# Mutations in an antibody Fv against a thioesterase domain-containing protein

Target, a thioesterase domain-containing protein from Actinomycetota (possibly a single domain of it): MTTNSEEMRSLIDTGALTGGLGATMGIEVTEASAERVVARMPVEGNRQPYGLLHGGASCVLAESLGSIGSMIHADQFGRIAMGIEINATHHRSATQGHVTGVATPVHLGRTLATWDITITDDEDRKVCTSRLTCVLREAPKEA

Starting antibody Fv: VH: QVQLVQSGAEVKKPGASVKVSCKAFGYTFLMFSIHWVRQAPGQGLEWVGWIIPALGDTNYAQKFQGRVTMTRDTSISTAYMELSRLRSDDTAVYYCARTYISAGLSDIWGQGTMVTVSS VL: DIQMTQSPSSVSASVGDRVTIACRASESISKNLNWYQQRPGKAPQLLIYAASKLFSGVPSRFSGSGSGTDFTLTINSLQPEDFATYYCQQGNIDPTTFGGGTKLEIK

The predicted pose of the binder on its target:
Amino acid sequence: MTTNSEEMRSLIDTGALTGGLGATMGIEVTEASAERVVARMPVEGNRQPYGLLHGGASCVLAESLGSIGSMIHADQFGRIAMGIEINATHHRSATQGHVTGVATPVHLGRTLATWDITITDDEDRKVCTSRLTCVLREAPKEA
Amino acid sequence: QVQLVQSGAEVKKPGASVKVSCKAFGYTFLMFSIHWVRQAPGQGLEWVGWIIPALGDTNYAQKFQGRVTMTRDTSISTAYMELSRLRSDDTAVYYCARTYISAGLSDIWGQGTMVTVSS
Amino acid sequence: DIQMTQSPSSVSASVGDRVTIACRASESISKNLNWYQQRPGKAPQLLIYAASKLFSGVPSRFSGSGSGTDFTLTINSLQPEDFATYYCQQGNIDPTTFGGGTKLEIK
Repeated sequence: MTTNSEEMRSLIDTGALTGGLGATMGIEVTEASAERVVARMPVEGNRQPYGLLHGGASCVLAESLGSIGSMIHADQFGRIAMGIEINATHHRSATQGHVTGVATPVHLGRTLATWDITITDDEDRKVCTSRLTCVLREAPKEA
Repeated sequence: QVQLVQSGAEVKKPGASVKVSCKAFGYTFLMFSIHWVRQAPGQGLEWVGWIIPALGDTNYAQKFQGRVTMTRDTSISTAYMELSRLRSDDTAVYYCARTYISAGLSDIWGQGTMVTVSS
Repeated sequence: DIQMTQSPSSVSASVGDRVTIACRASESISKNLNWYQQRPGKAPQLLIYAASKLFSGVPSRFSGSGSGTDFTLTINSLQPEDFATYYCQQGNIDPTTFGGGTKLEIK
């Protein structure tokens, strides 16, 4: 079953791809496909003790983006996607406004999907770069 | 076309079981939950339970615990609801609905399956 | 469980009228409130989600408002196709619960 572009736009507009943690953190998906996933996240509400965007919040944004892309890709094979490894390098602090994450594929296989994520501030400066690897596995059968 | 298509009407005797199917078309089946909601004649909507097709996880309303089983077959994008030990007050139209997992809204509904339980 | 109370249970109105339907939750559900329309013999259809957001393809004469425990669906300038039963539903926690419905009858 493959989601068409009209359905995907509807899912984006209604916030279906956000998930519970993403909603708590204010993450808003704006584009989603197996080639590219884009979302933004506010700094407010996601600050570390000094008041800067928490580096862990950037990791959640990166995980969310790569996981959405992996789910869209895995659906072609009737599989689910689960994150198994993420890494991140934090290059610049963010102090206000939003950050924007863009995920693009590194590898889209039948058993693994790997994504590069770049997170930028409102002035398009790099805040964080990340790589996420997901395993693709069959949905559990049930009794 | 995004839609849910349910199996046909069923007439059952008390004590029997019924299994209703709900086939998904045109959307990513594994990205949503499927909720089952019933409506007795002249009555309102009553939630029966949900299944998350990606995981096979289920949650049932307390009044149906022990009598309902929700399953799915991901290879054919189909969800199932089986209700056992039927009684006359189980007579209702049973709907499946595509529901957003985190937001709980149901944007696509099946056409409904009338289940009639009579002696 | 969160109880959802709708009022009125029925209302009669004429084409062109403005109708308001209330829904009250037994505890705060923030904005996690959805409205559905069910025409006779048909499945429910989503009208409004997140208390006030209009679902795609729904006419602008429908609007929703509220937060916390008190919510309202308003239909401006009723049309003949609006003859239906309307349900609110909380999506905040399981078990998700529906209001008892409001039957809108057109005179």

Numbering is sequential along each chain. The prefixes H: and L: mark the antibody's heavy and light chains, and unprefixed residues belong to the target.

The site combines a helical stretch bearing Glu7, Leu11 and Thr14, a second helix bearing Asp75, and loops around Gly78 and Pro140. In the starting model, CDR-H1 reaches from Glu7 and Leu11 across to Asp75 and Gly78. CDR-H3 and the light chain meet at Thr14, while framework H:Arg72 hydrogen-bonds to the backbone of Pro140.

Every structure and outcome here reflects how a prediction model sees the interface, and none is a laboratory measurement. Each variant is compared with the parent sequence, the best design up to that point.

## 1. H:p.Phe32Met and H:p.Arg98Lys

This pair is predicted to be strongly deleterious. In the parent sequence, H:Phe32 of CDR-H1 rests on Leu11, and H:Arg98 of CDR-H3 forms a salt bridge with Glu7. The model cannot place the variant reliably. Hydrophobicity and charge are conserved, so side-chain shape may matter at one or both positions.

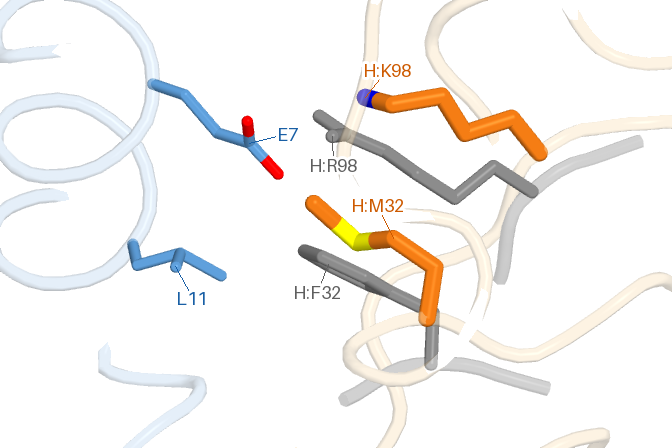
H:p.Phe32Met and H:p.Arg98Lys near Glu7 and Leu11, with old side chains in gray, new ones in orange and target residues in blue. Each close-up shows one of several predicted models, with close polar atoms joined by dashes; only those that persist from model to model count as bonds in the text.

## 2. H:p.Ala54Glu and L:p.Tyr49Glu

By the model, this variant is far less likely to bind. H:Ala54 in CDR-H2 grazes Ile80, Ala139 and Pro140, and framework L:Tyr49 lies against Thr14. With the glutamates, no dependable binding geometry emerges. Placing carboxylates beside these uncharged residues is plausibly costly, although the two effects cannot be separated.

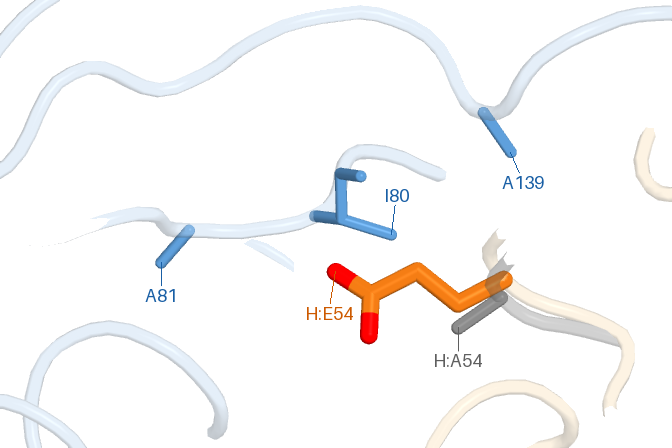
H:p.Ala54Glu, laid onto the parent sequence's pose, beside Ile80, Ala81 and Ala139.

## 3. H:p.Met31Phe and H:p.Phe32Tyr

The predicted effect is large and positive. In CDR-H1, H:Met31 contacts Leu17, whereas H:Phe31 settles among Thr3, Leu11, Met71, Ile72 and Asp75. H:Tyr32 keeps the old ring's contact with Leu11 and adds packing and a hydrogen bond to Glu7.

Nearby, H:Thr28 moves its backbone hydrogen bond from Thr3 to Glu7 and also bonds to Glu7 through its side chain. H:Val2 and H:Tyr27 ease away from that glutamate, and H:Leu55 comes to rest on Pro140. A ring bridging the two helices and a hydroxyl serving the acid could both contribute. Both mutations enter the parent sequence.

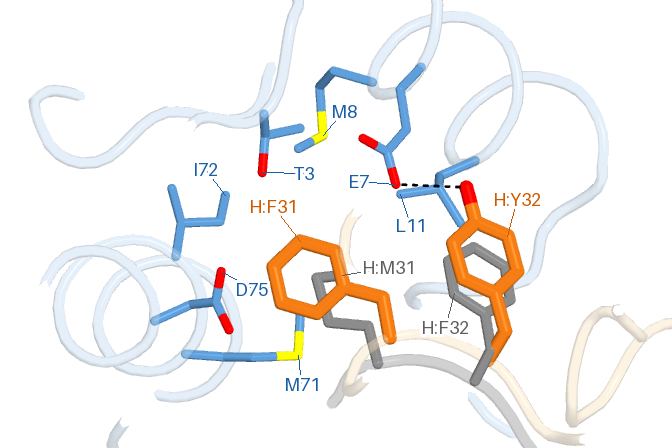
H:p.Met31Phe and H:p.Phe32Tyr with Thr3, Glu7, Leu11, Met71, Ile72 and Asp75.

## 4. H:p.Thr28Ser

This CDR-H1 mutation is predicted to be advantageous. The threonine side chain hydrogen-bonds to Thr3 and Glu7. Serine bonds to Asp75 instead and retains the backbone bond to Glu7, so a single residue links acids on both helices. Losing the methyl group may let the hydroxyl turn toward Asp75. H:Ser28 is carried forward.

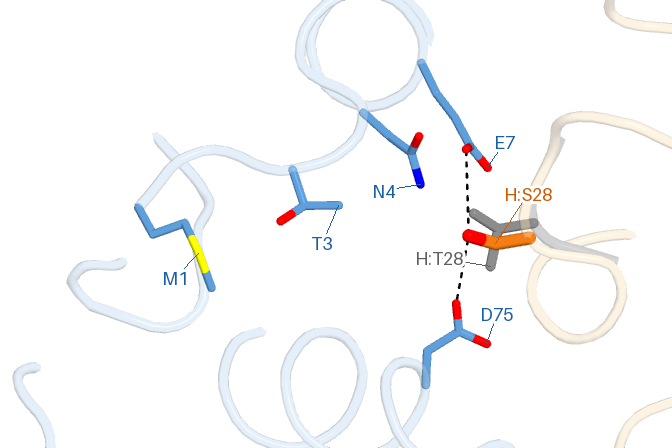
H:p.Thr28Ser among Thr3, Asn4, Glu7 and Asp75.

## 5. H:p.Gly56Ser and L:p.Tyr49Asn

The variant scores below the parent sequence. In CDR-H2, position 56 exchanges a faint contact with Ala143 for equally faint ones with Pro140 and Glu142, and H:Leu55 loses its packing on Pro140. The shorter L:Asn49 fails to maintain the tyrosine's contact with Thr14. Either loss could account for the decline, and neither mutation is kept.

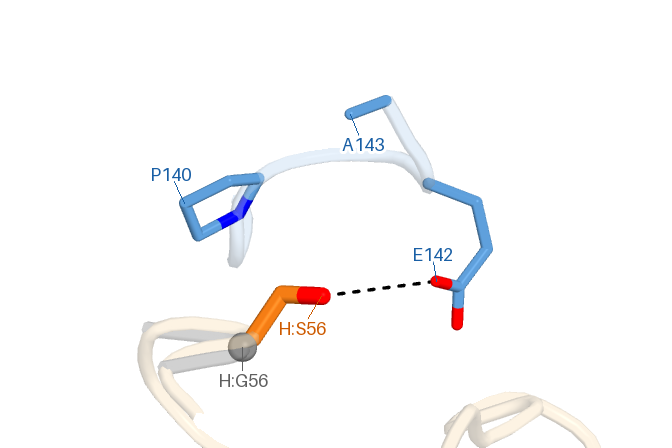
H:p.Gly56Ser near Pro140, Glu142 and Ala143.

## 6. H:p.Gly56Ile

Isoleucine here is predicted to be neutral. Where glycine only skims Ala143, the larger side chain lies against Pro140, Glu142 and Ala143. However, H:Leu55 again gives up Pro140, so the gain and loss may cancel. The parent sequence retains glycine.

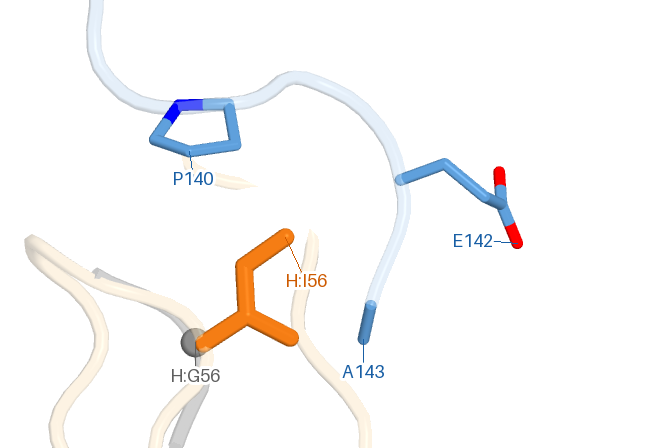
H:p.Gly56Ile alongside Pro140, Glu142 and Ala143.

## 7. H:p.Ser28Thr and H:p.Leu55Ile

Together these have a negative predicted effect. H:Thr28 keeps the backbone bond to Glu7, but its hydroxyl also goes to Glu7, leaving only packing against Asp75. H:Ile55 scarcely reaches Pro140, on which leucine rests. The result agrees with the preference for serine in variant 4, though the looser proline contact may share responsibility.

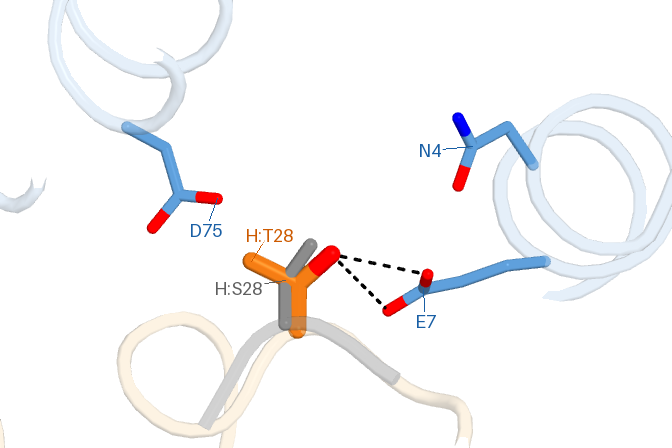
H:p.Ser28Thr with Asn4, Glu7 and Asp75.

## 8. H:p.Leu30Val

The mutation is predicted to be severely damaging. H:Leu30 in CDR-H1 lightly brushes Asp75, Gly78, Arg79 and Ile80. Valine presses on the strand residue Ile80, while neighbouring H:Phe31 loses Leu11. One inference is that leucine's shape helps seat the loop, making it more important than its light contacts suggest.

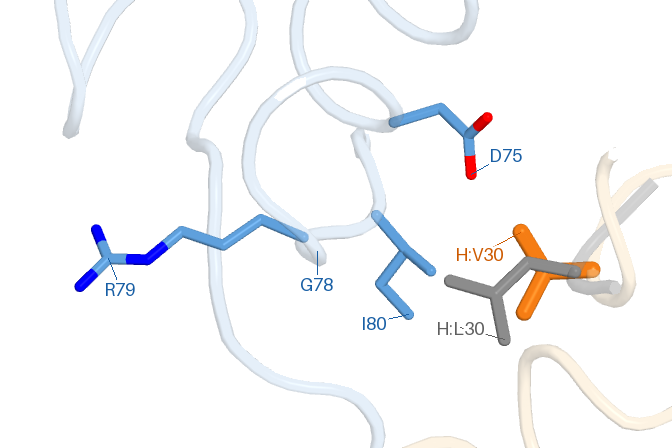
H:p.Leu30Val beside Asp75, Gly78, Arg79 and Ile80.

## 9. H:p.Tyr32Arg and L:p.Tyr49His

This variant scores far below the parent sequence. It removes the tyrosine that hydrogen-bonds to Glu7 and covers Leu11, along with the tyrosine on Thr14, and the model finds no convincing placement. Arginine could in principle pair with Glu7, but it is probably a poor substitute for a ring against leucine. The histidine's share is unknown.

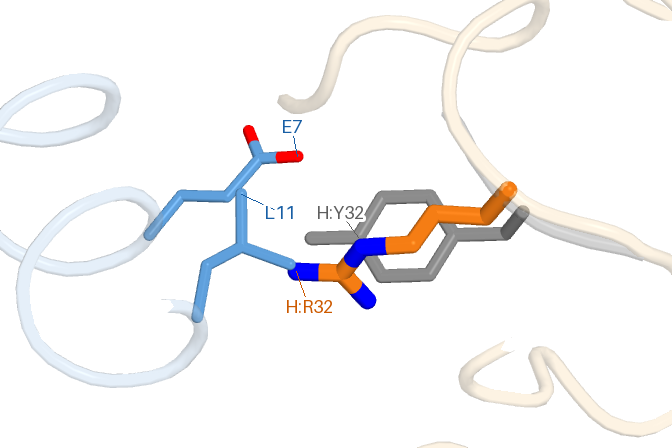
H:p.Tyr32Arg near Glu7 and Leu11.

## 10. H:p.Ser28Asn

The model rates this variant much less likely to bind. Serine ties Glu7 to Asp75 through its backbone and hydroxyl, whereas the asparagine complex is too uncertain for contacts to be read. Polarity alone appears insufficient, perhaps because the longer amide cannot match the spacing of a small hydroxyl.

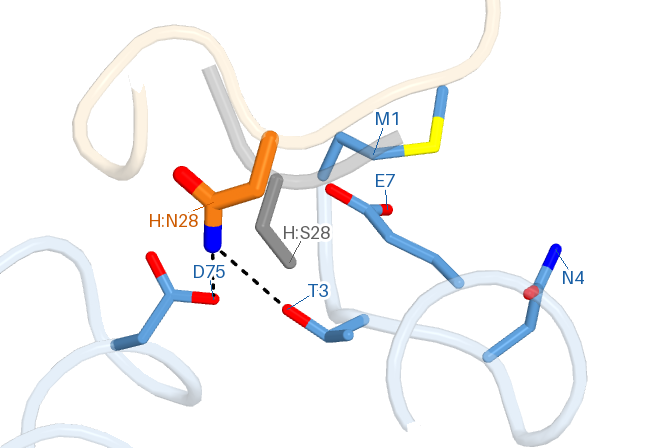
H:p.Ser28Asn among Thr3, Asn4, Glu7 and Asp75.

## 11. H:p.Ser28Tyr and H:p.Asp57Arg

The predicted effect is strongly negative. H:Tyr28 spreads over Thr3, Glu7, Met8, Leu11 and Asp75 but makes neither of serine's hydrogen bonds. In CDR-H2, H:Asp57 is just within reach of Ala143, and arginine finds no stable partner.

Elsewhere, H:Tyr27 gains packing on Glu7, H:Phe31 reaches Leu17, and H:Arg98 forms a salt bridge with Glu7. Meanwhile, H:Leu55 leaves Pro140, H:Tyr100 leaves Leu11, and L:Tyr49 leaves Thr14. The added contacts apparently do not repay those displaced.

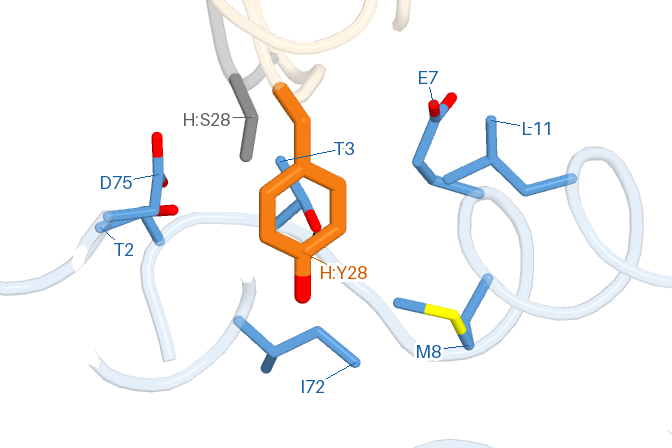
H:p.Ser28Tyr with Thr3, Glu7, Met8, Leu11 and Asp75.

## 12. H:p.Tyr27Arg and H:p.Ala54Asn

This combination is predicted to be deleterious. H:Arg27 turns a marginal CDR-H1 contact with Glu7 into a salt bridge, and H:Asn54 hydrogen-bonds to Asp75, away from alanine's place near Ile80. The antibody shifts on the target, bringing H:Ser28 onto Met1 and H:Leu30 onto Met71 and Ile72.

In that position, H:Ser28 loses its backbone bond to Glu7, H:Phe31 loses Asp75, and H:Leu55 loses Pro140. The new polar pairs seem to come at the expense of a better overall fit.

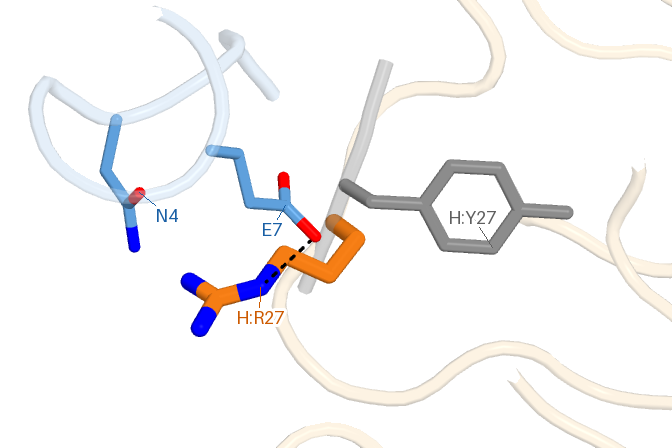
H:p.Tyr27Arg near Asn4 and Glu7.

## 13. H:p.Leu30Ile and L:p.Tyr49Trp

Binding is less likely for this variant, by the model. Like leucine, H:Ile30 grazes Asp75, Arg79 and Ile80, though it misses Gly78. L:Trp49 rests on Thr14 as tyrosine does, and H:Tyr100 trades packing on Ala16 for packing on Ser10. These small differences do not clearly explain the decline.

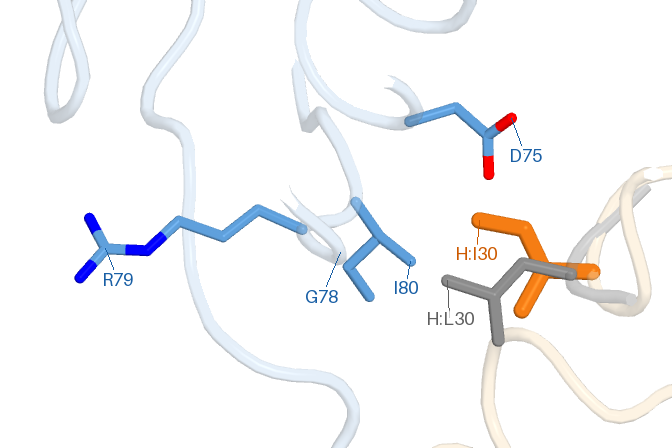
H:p.Leu30Ile beside Asp75, Gly78, Arg79 and Ile80.

## 14. H:p.Ala54Val

Valine is predicted to be highly damaging here. Alanine's light touch on Ile80, Ala139 and Pro140 becomes firm contact with Ile80, and H:Phe31 loses Leu11. In the framework, H:Thr71 meets Ala143 and H:Arg72 forms a backbone-to-backbone hydrogen bond with it, but H:Asp73 ends up near the like-charged Glu142. The added bulk may alter how the heavy chain sits, with charge repulsion as one cost.

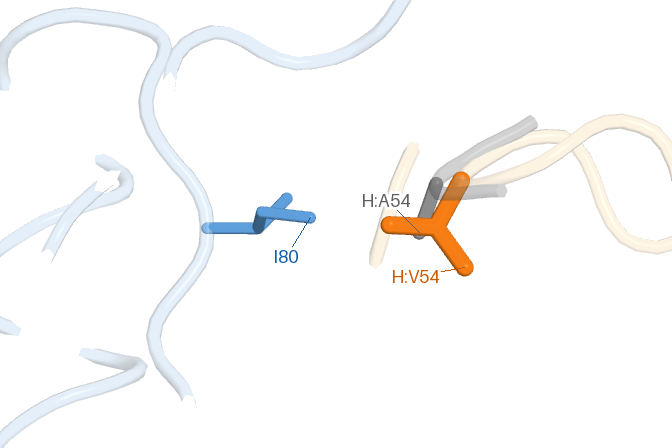
H:p.Ala54Val next to Ile80.

## 15. H:p.Ala54Ile and L:p.Tyr49Trp

The pair scores far below the parent sequence. H:Ile54 presses on Ile80, and the framework changes seen with valine recur, including H:Asp73 approaching Glu142. L:Trp49 preserves the Thr14 contact. H:Phe31 keeps Leu11 this time, so the shared features point toward bulk at position 54, although a cost from tryptophan cannot be excluded.

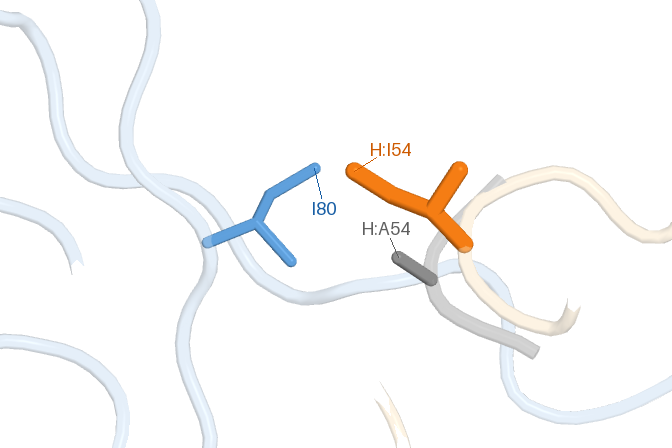
H:p.Ala54Ile next to Ile80.

## 16. H:p.Leu30Asn and H:p.Tyr100Met

A negative effect is predicted. H:Tyr100 in CDR-H3 hydrogen-bonds to Ser10 and covers Leu11, Thr14 and Ala16, while methionine retains only Thr14 and Ala16. H:Asn30 sits more firmly on Ile80 than leucine does, and H:Phe31 loses Leu11, as in variant 8. L:Tyr49 gains a hydrogen bond to the Asp13 backbone, apparently too little to offset the losses around Ser10 and Leu11.

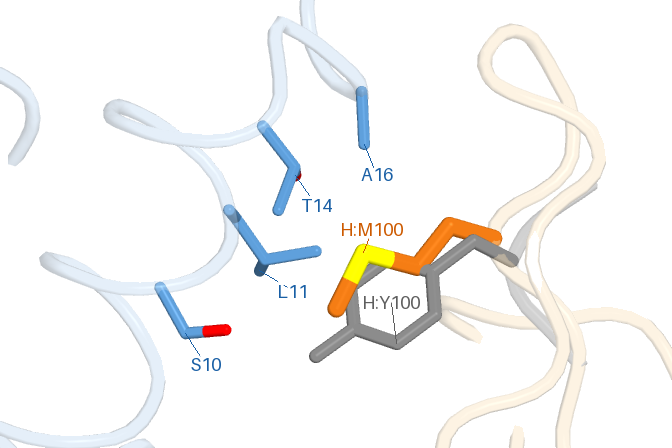
H:p.Tyr100Met with Ser10, Leu11, Thr14 and Ala16.

## 17. H:p.Tyr100Ala

This truncation is predicted to be strongly deleterious. Alanine loses Ser10 and Leu11 and hardly reaches Thr14 and Ala16. A new hydrogen bond from H:Ser102 to the Gly15 backbone does not compensate. As a single mutation, it supports the inference that this helical surface needs the reach of a large side chain.

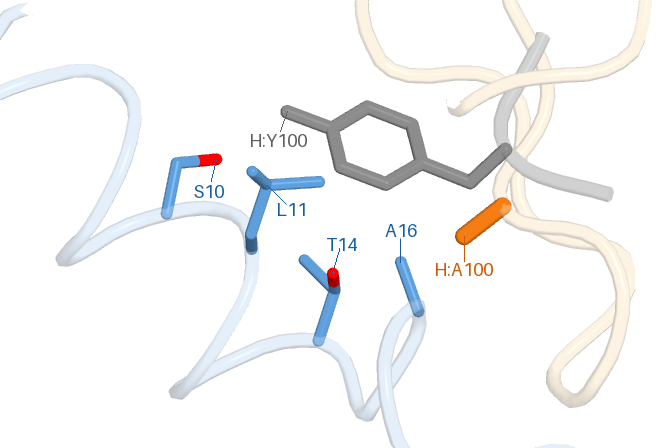
H:p.Tyr100Ala with Ser10, Leu11, Thr14 and Ala16.

## The resulting design and what the predictions favor

The best design is variant 4, which carries H:p.Thr28Ser, H:p.Met31Phe and H:p.Phe32Tyr. It scores far above the starting Fv, and its interface is modelled with confidence.

Final sequence: VH: QVQLVQSGAEVKKPGASVKVSCKAFGYSFLFYSIHWVRQAPGQGLEWVGWIIPALGDTNYAQKFQGRVTMTRDTSISTAYMELSRLRSDDTAVYYCARTYISAGLSDIWGQGTMVTVSS VL: DIQMTQSPSSVSASVGDRVTIACRASESISKNLNWYQQRPGKAPQLLIYAASKLFSGVPSRFSGSGSGTDFTLTINSLQPEDFATYYCQQGNIDPTTFGGGTKLEIK

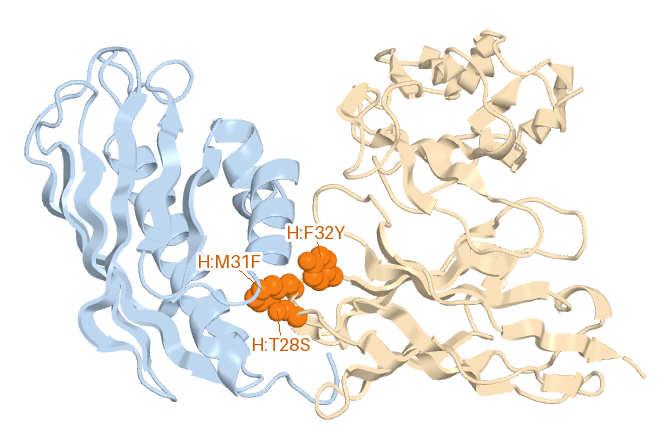
The whole final complex, with the target in pale blue, the binder in pale orange and side chains that differ from the start as orange spheres.

The predictions favor aromatic side chains gathered around Leu11. H:Phe31 spans from it to Met71 and Asp75, H:Tyr32 adds a hydrogen bond to Glu7, and H:Tyr100 bonds to Ser10 while covering Thr14 and Ala16. Beside them, heavy-chain position 28 does best with serine, whose backbone and small hydroxyl link Glu7 and Asp75.

At the edges, the favored design keeps L:Tyr49 on Thr14, H:Ser102 on Gly19 and H:Leu55 on Pro140, with framework H:Arg72 and H:Thr74 holding the Ala139 to Lys141 loop. Near Ile80, the model prefers the light touch of H:Leu30 and the small H:Ala54. Heavy-chain position 56 tolerates isoleucine without predicted gain.

The predictions argue against enlarging H:Ser28 or H:Ala54, reshaping H:Leu30, or removing the interface tyrosines. Extra packing or a new salt bridge brings no predicted benefit in these variants when it displaces the contacts that hold the two helices.